The site on the thioredoxin-like protein YdfQ, from Bacillales, poses a problem of mixed chemistry. Hydrophobic and aromatic side chains, spread over helix, strand and loop, lie among lysines and acidic residues. A minibinder has to cover the oily surface without stripping water from charged groups and leaving them unpaired.

Target sequence: MSFKTIETNTDLEQFITDNELAFLYISRPNCSVCKGLLPQVEEIMKKYPKIALGYVNADQLPDVAGKFSIFTVPVLLLLVDGKEYLREARIVHLQQFEEKIEKIYQGFYSI

Starting binder sequence: SPGYYYRIESRDRGIRREDEYYFAFFVDILYRRFRAQGLSNDEMRRFMRRYFRDFFRDFGYDPDDGTMDFYFN

All structures and binding outcomes here are computed, not measured. Each round alters the current lead, the best design so far, which at first is the starting binder.

## Round 1: Gly66

Relative to the current lead, Gly66→Val makes the predicted interaction weaker. Valine restricts the backbone more than glycine, which may matter in the binder's second strand, but neither design is placed reliably enough on the target for contacts to explain the result.

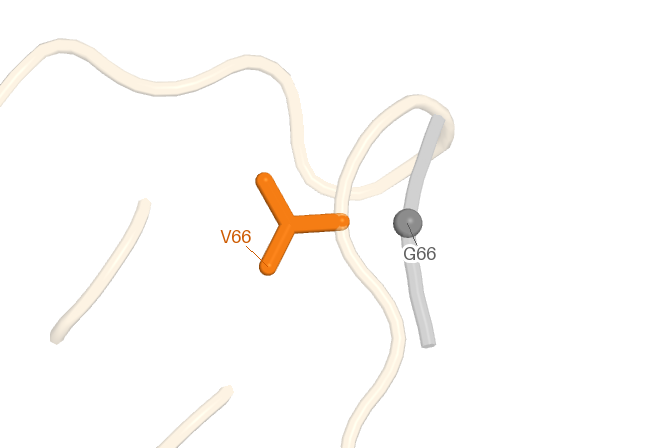
Gly66→Val, with the old binder laid onto the new pose, the old side chain gray and the new orange; target residues, blue in these close-ups, are too distant to appear. Dashes in these pictures mark polar contacts in a single prediction; only those that persist from model to model count as bonds in the text.

## Round 2: Tyr22, Arg33, Tyr51

Tyr22→Leu/Arg33→Phe/Tyr51→Asp is predicted to weaken binding. The binder's first helix becomes more hydrophobic, and its second trades a ring for a negative charge. With both poses uncertain, no single replacement can be blamed.

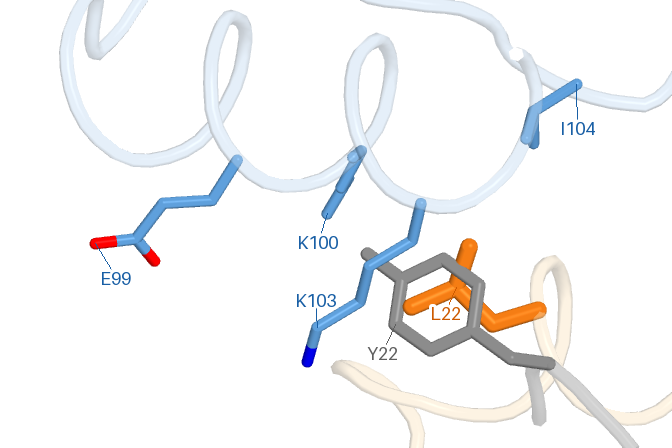
Tyr22→Leu beside target Glu99, Lys100, Lys103 and Ile104.

## Round 3: Phe25, Asp28, Tyr51

Phe25→Met/Asp28→Trp/Tyr51→Arg yields a looser binder in the prediction. The first helix swaps a ring for a flexible chain and an acid for a bulky indole, while the second gains a positive charge. No dependable pose shows which change matters.

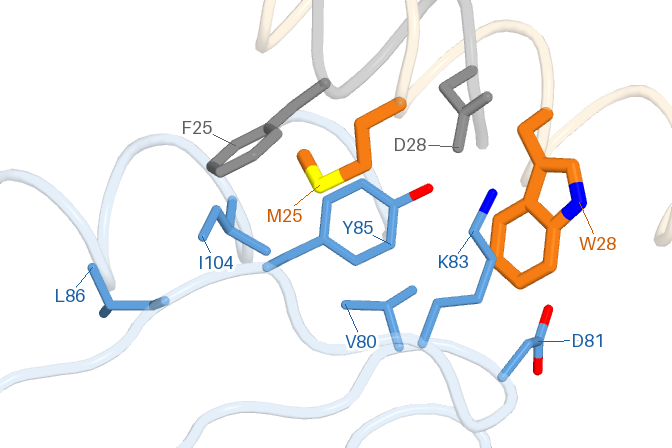
Asp28→Trp and Phe25→Met with target Val80, Asp81, Lys83, Tyr85, Leu86 and Ile104.

## Round 4: Asp28

With Asp28→Glu, predicted binding goes down. This first-helix residue keeps its charge and grows by one methylene, so reach may matter, though the placement remains too uncertain to tell.

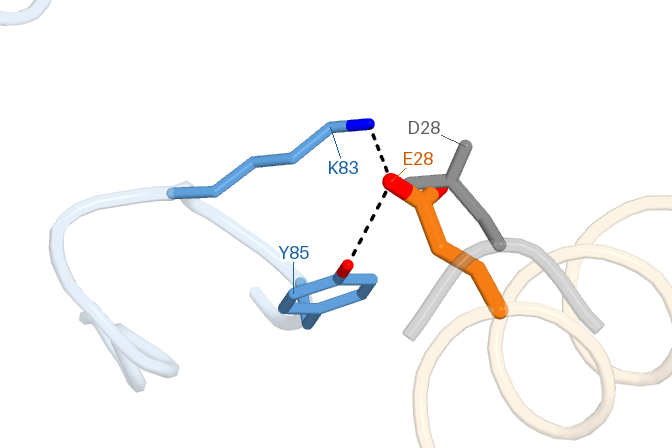
Asp28→Glu near target Lys83 and Tyr85.

## Round 5: Tyr51

Tyr51→Leu makes the modelled interaction weaker than the current lead's. The second helix loses an aromatic ring and its hydroxyl, again with no trustworthy contacts to interpret.

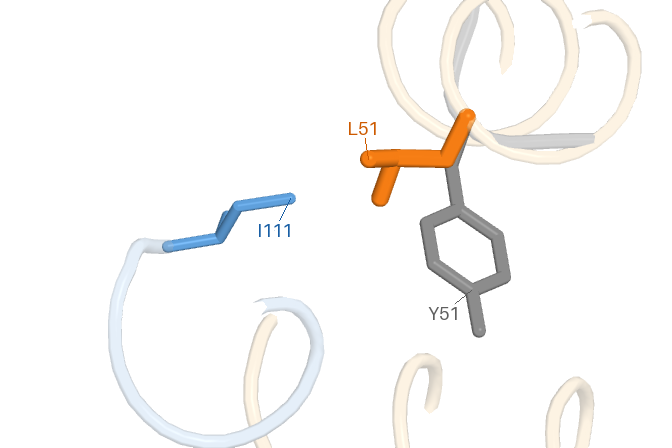
Tyr51→Leu near target Ile111, with the old binder superimposed on the new pose.

## Round 6: Phe25, Arg33, Phe59

Phe25→Tyr/Arg33→Ile/Phe59→Glu weakens computed binding. Together these add a hydroxyl and make the two helices more negative overall. The pose is unresolved, and so is the cause.

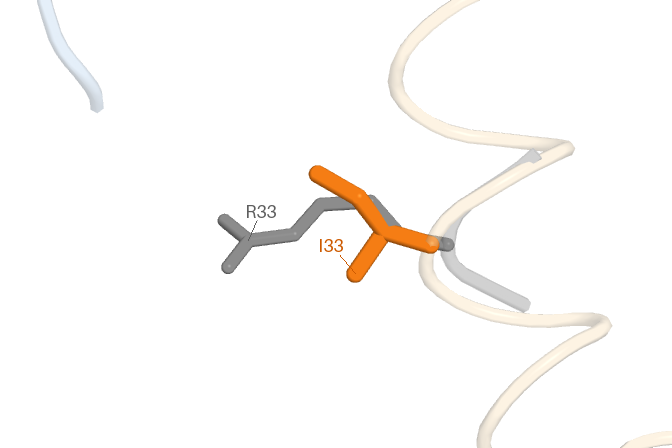
Arg33→Ile, with the old binder laid onto the new pose and no target residue in range.

## Round 7: Leu30

Leu30→Val yields what is predicted to be a looser binder. Valine is shorter and less favorable in a helix, but without a reliable pose either explanation is conjecture. The starting binder is still the current lead.

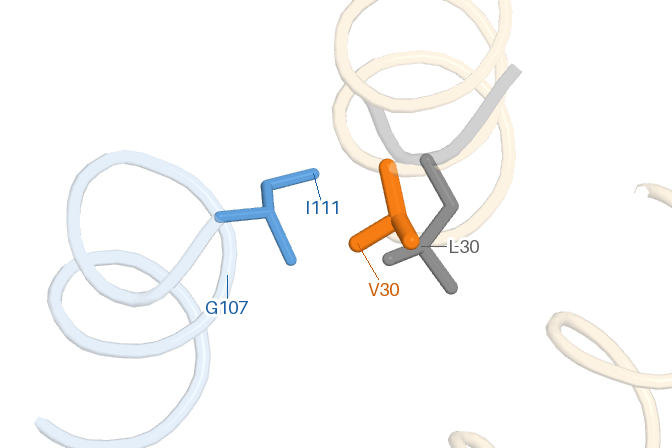
Leu30→Val near target Gly107 and Ile111, with the old binder overlaid on the new pose.

## Round 8: Phe25

With Phe25→Ile, predicted binding goes up sharply. The binder now takes a well-defined position, with Ile25 of its first helix resting against target Tyr85 and Ile104. A compact, branched hydrophobe plausibly fits between the target's strand and helix where a broad phenyl ring cannot. This variant becomes the current lead.

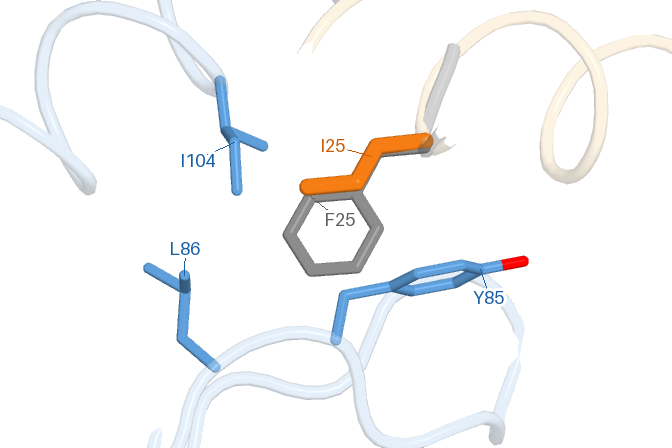
Phe25→Ile with target Tyr85, Leu86 and Ile104.

## Round 9: Arg33

Relative to the current lead, Arg33→Phe makes the predicted interaction far weaker. Binder Arg33, on the first helix, forms salt bridges with target Glu20 and Asp81 and lies against Asp81 and Phe108. Phenylalanine cannot pair with either acid, which probably explains why the pose becomes uncertain again. Arginine stays.

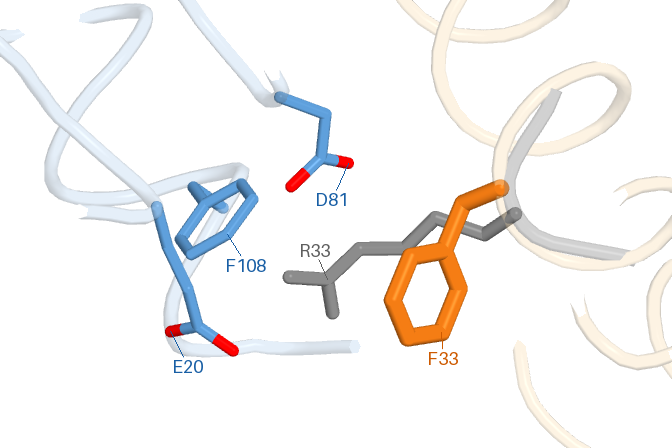
Arg33→Phe with target Glu20, Asp81 and Phe108, the variant laid onto the earlier design's pose.

## Round 10: Phe47, Asp54, Phe59

Phe47→Arg/Asp54→Arg/Phe59→Tyr improves predicted binding. All three sit in the binder's second helix. Arg54 reaches the backbone of target Ser110 with a hydrogen bond, where the shorter aspartate has no lasting contact. Position 47 stays off the target, and either ring at 59 only grazes target Lys103.

Meanwhile, binder Ile25 loses contact with target Ile104, and binder Tyr51 loses its hydrogen bond to the backbone of target Gly107. The new bond may help outweigh these losses, but no replacement is tested alone. All three are carried forward.

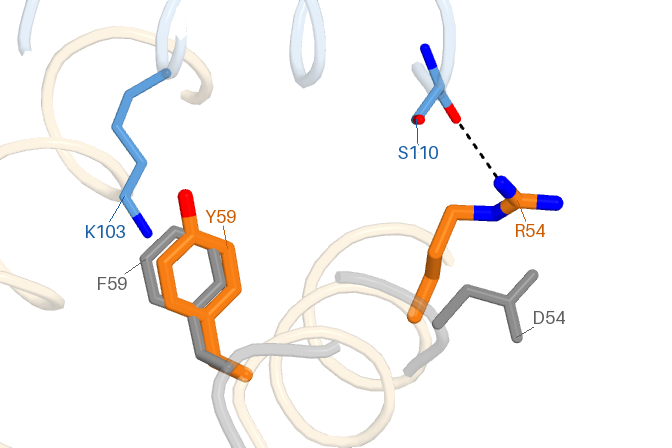
Asp54→Arg and Phe59→Tyr with target Lys103 and Ser110.

## Round 11: Phe23

Phe23→Ile yields a tighter binder in the prediction. Neither side chain at this first-helix position steadily touches the target, yet the second helix engages more closely. Its Tyr51 regains the bond to target Gly107 and meets Ser110, while its Tyr59 settles against target Lys103. The effect seems indirect, perhaps through the way the binder's helices fit together. Ile23 joins the current lead.

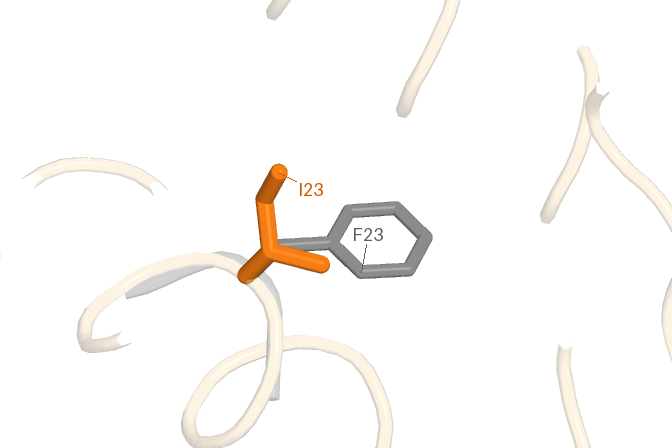
Phe23→Ile, with no target residue near enough to draw.

## Round 12: Tyr51

If Tyr51→Leu is applied to this lead, computed binding goes down. Leucine still touches target Ile111 but gives up tyrosine's bond to Gly107 and its contact with Ser110. Binder Tyr59 also loses its packing against target Lys103. Leucine may be too short to cover this end of the target helix, and Tyr51 is retained.

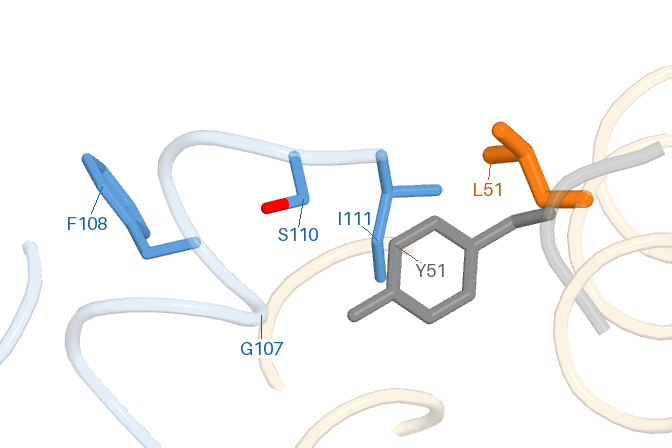
Tyr51→Leu with target Gly107, Phe108, Ser110 and Ile111.

## Round 13: Asp28, Ile29, Tyr51

Asp28→His/Ile29→Leu/Tyr51→Phe makes the modelled interaction far weaker than the current lead's. Binder Asp28 forms a salt bridge with target Lys83 and both hydrogen-bonds to and leans on Tyr85; histidine, mostly neutral, turns to target Asp81 instead. Binder Leu29 keeps isoleucine's contacts with target Val80 and Phe108 but trades Tyr85 for Glu20 and Ile111. Binder Phe51 touches target Gly107 and Ile111 without tyrosine's hydrogen bond.

Elsewhere, binder Tyr21, Ala24 and Ile25 pick up contacts, while binder Tyr22 leaves target Lys100 and binder Arg32 loses its backbone bonds to target Val80 and Asp81. This suggests that the first helix shifts into a poorer fit, so new contacts need not mean progress. The set is dropped.

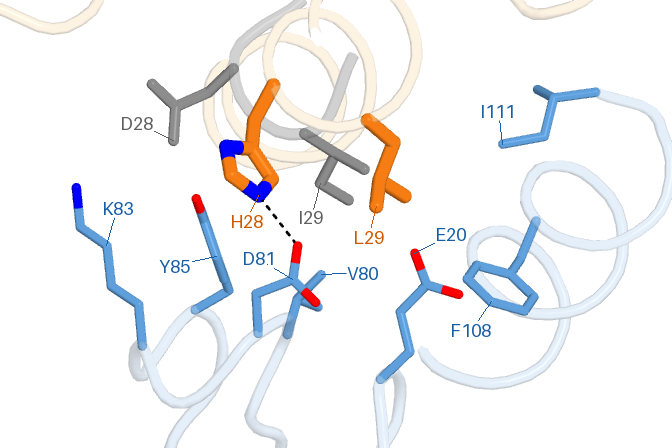
Ile29→Leu and Asp28→His with target Glu20, Val80, Asp81, Lys83, Tyr85, Phe108 and Ile111.

## Round 14: Asp65

Asp65→Asn has essentially no effect on predicted binding. Neither the acid nor its neutral amide holds a target contact from this binder loop, so the charge appears unimportant. The current lead is unchanged.

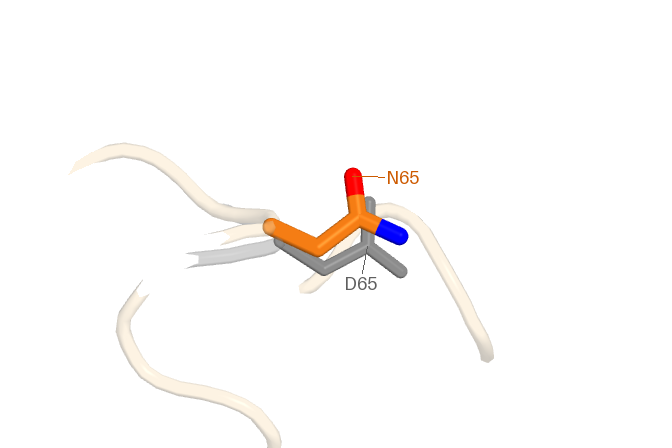
Asp65→Asn, with no target residue close enough to show.

## Round 15: Tyr59

Tyr59→Arg yields a binder predicted to be about equivalent to the current lead. Tyrosine lies against target Lys103, whereas the like-charged arginine only brushes it, and binder Tyr22 loses contact with target Lys100. These contacts apparently contribute little. Tyr59 stays.

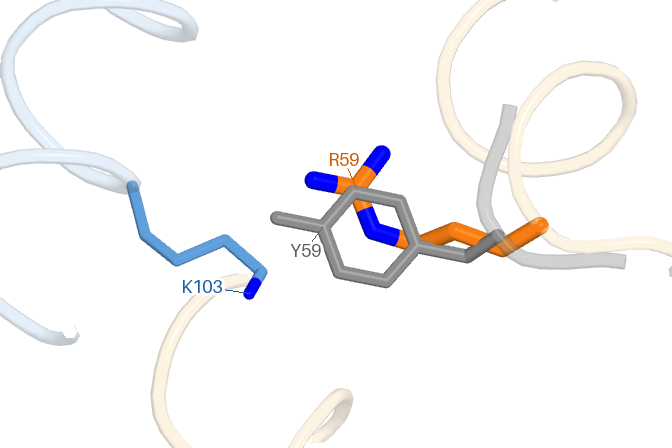
Tyr59→Arg beside target Lys103.

## Round 16: Phe26

With Phe26→Val, predicted binding falls steeply. The ring of binder Phe26 extends from the first helix over target Ile104, Gly107 and Phe108, and valine holds none of these contacts. Binder Arg32 and Tyr51 also lose their bonds to the target backbone, although Tyr51 now rests on target Gly107. Glycine leaves a hollow on a helix surface, and filling it probably takes a large side chain. Phe26 is kept.

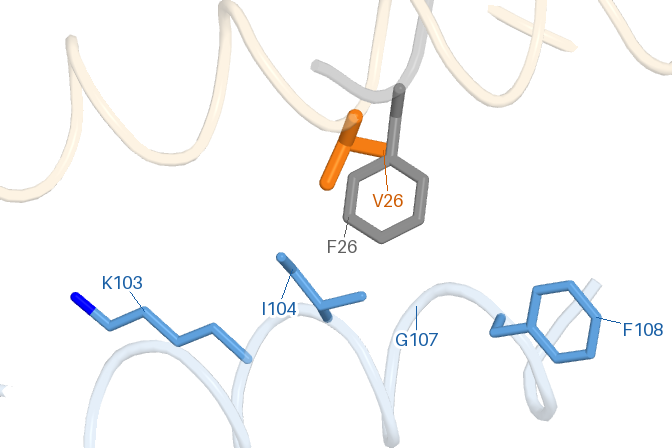
Phe26→Val with target Lys103, Ile104, Gly107 and Phe108.

## Round 17: Tyr59

Relative to the current lead, Tyr59→Gln makes the computed interaction neither clearly stronger nor weaker. Glutamine only skims target Lys103, a further sign that tyrosine's packing there is dispensable. The replacement is not carried forward.

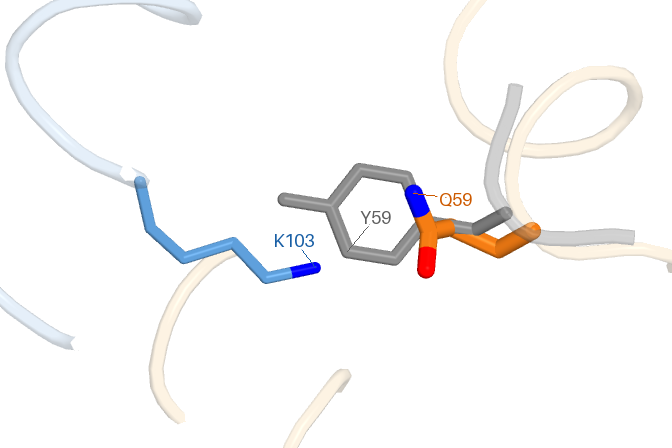
Tyr59→Gln beside target Lys103.

## Round 18: Tyr51

Tyr51→Phe leaves predicted binding about the same. The bond to target Gly107 and the contact with Ser110 disappear, and binder Phe26 slips off target Phe108, but the new ring covers target Gly107 and Ile111. Set beside leucine, this suggests that the ring matters more than the hydroxyl. It also points to positions 28 and 29, or the combination, as the trouble in round 13. The current lead stands.

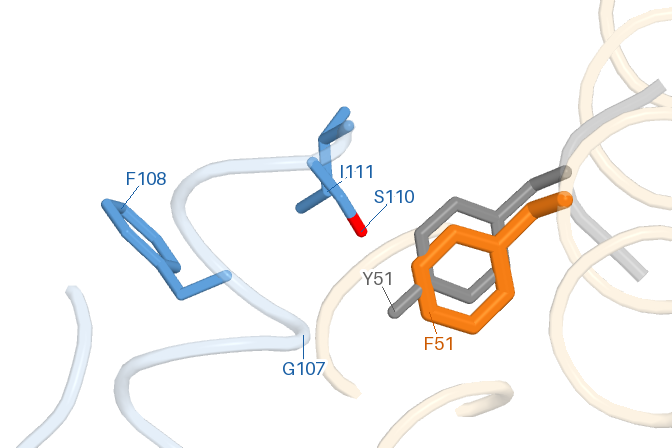
Tyr51→Phe with target Gly107, Phe108, Ser110 and Ile111.

## Round 19: Asp28, Arg32, Tyr51

Asp28→Ala/Arg32→Lys/Tyr51→Val yields a far looser binder in the prediction, with no reliable placement. Alanine cannot reproduce aspartate's polar links to target Lys83 and Tyr85. Lysine retains a positive charge, which in Arg32 sits close to target Lys83, but lacks the forked guanidinium suited to bonding the backbone of Val80 and Asp81. Valine removes the ring at binder position 51. Any of these could contribute, and none is kept.

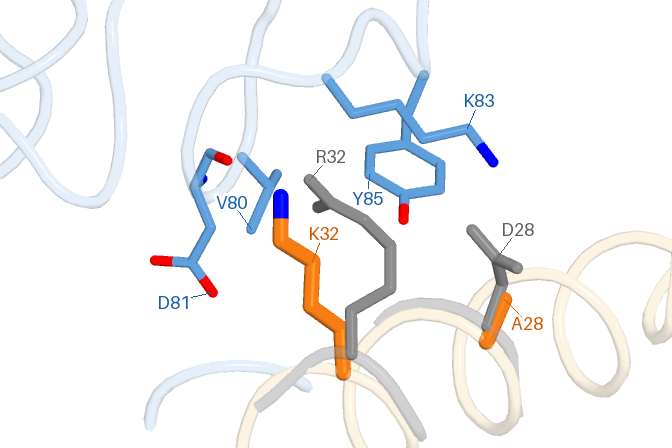
Arg32→Lys and Asp28→Ala with target Val80, Asp81, Lys83 and Tyr85, the variant laid onto the earlier design's pose.

## What the predictions favor

The best design overall comes from round 11. It carries Phe23→Ile/Phe25→Ile/Phe47→Arg/Asp54→Arg/Phe59→Tyr and is predicted to bind far better than the start, with a confidently modelled interface.

Final binder sequence: SPGYYYRIESRDRGIRREDEYYIAIFVDILYRRFRAQGLSNDEMRRRMRRYFRRFFRDYGYDPDDGTMDFYFN

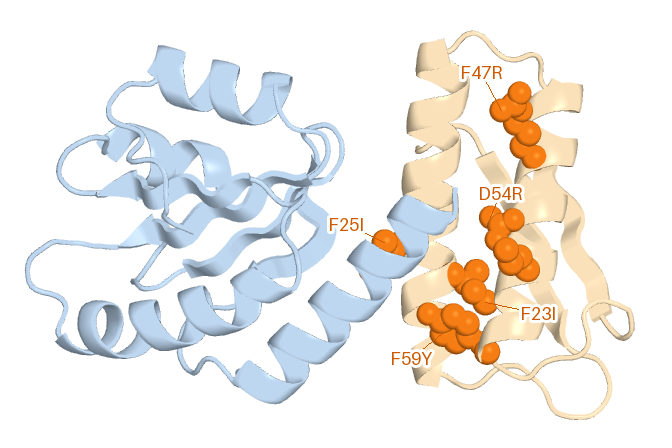
The final complex, with the target pale blue, the binder pale orange and side chains that differ from the start as orange spheres.

The predictions favor a first helix with a closely fitted hydrophobic center: compact isoleucine at 25 against target Tyr85, and a large ring at 26 over target Ile104, Gly107 and Phe108. Binder Tyr22, Ile29 and Leu30 extend this patch, though their individual roles are less certain.

Charged residues complete that face. Binder Arg33 pairs with target Glu20 and Asp81, binder Asp28 with target Lys83 and Tyr85, and binder Arg32 with the target backbone, the evidence being cleanest for Arg33. On the second helix, position 51 favors tyrosine or phenylalanine, Arg54 may help by reaching target Ser110, and position 59 tolerates varied side chains. Away from the interface, isoleucine is preferred to phenylalanine at 23.

The predictions argue against phenylalanine at 25 or 33, valine at 26 and leucine at 51, and more tentatively against shortening Leu30 or disturbing Asp28 and Arg32.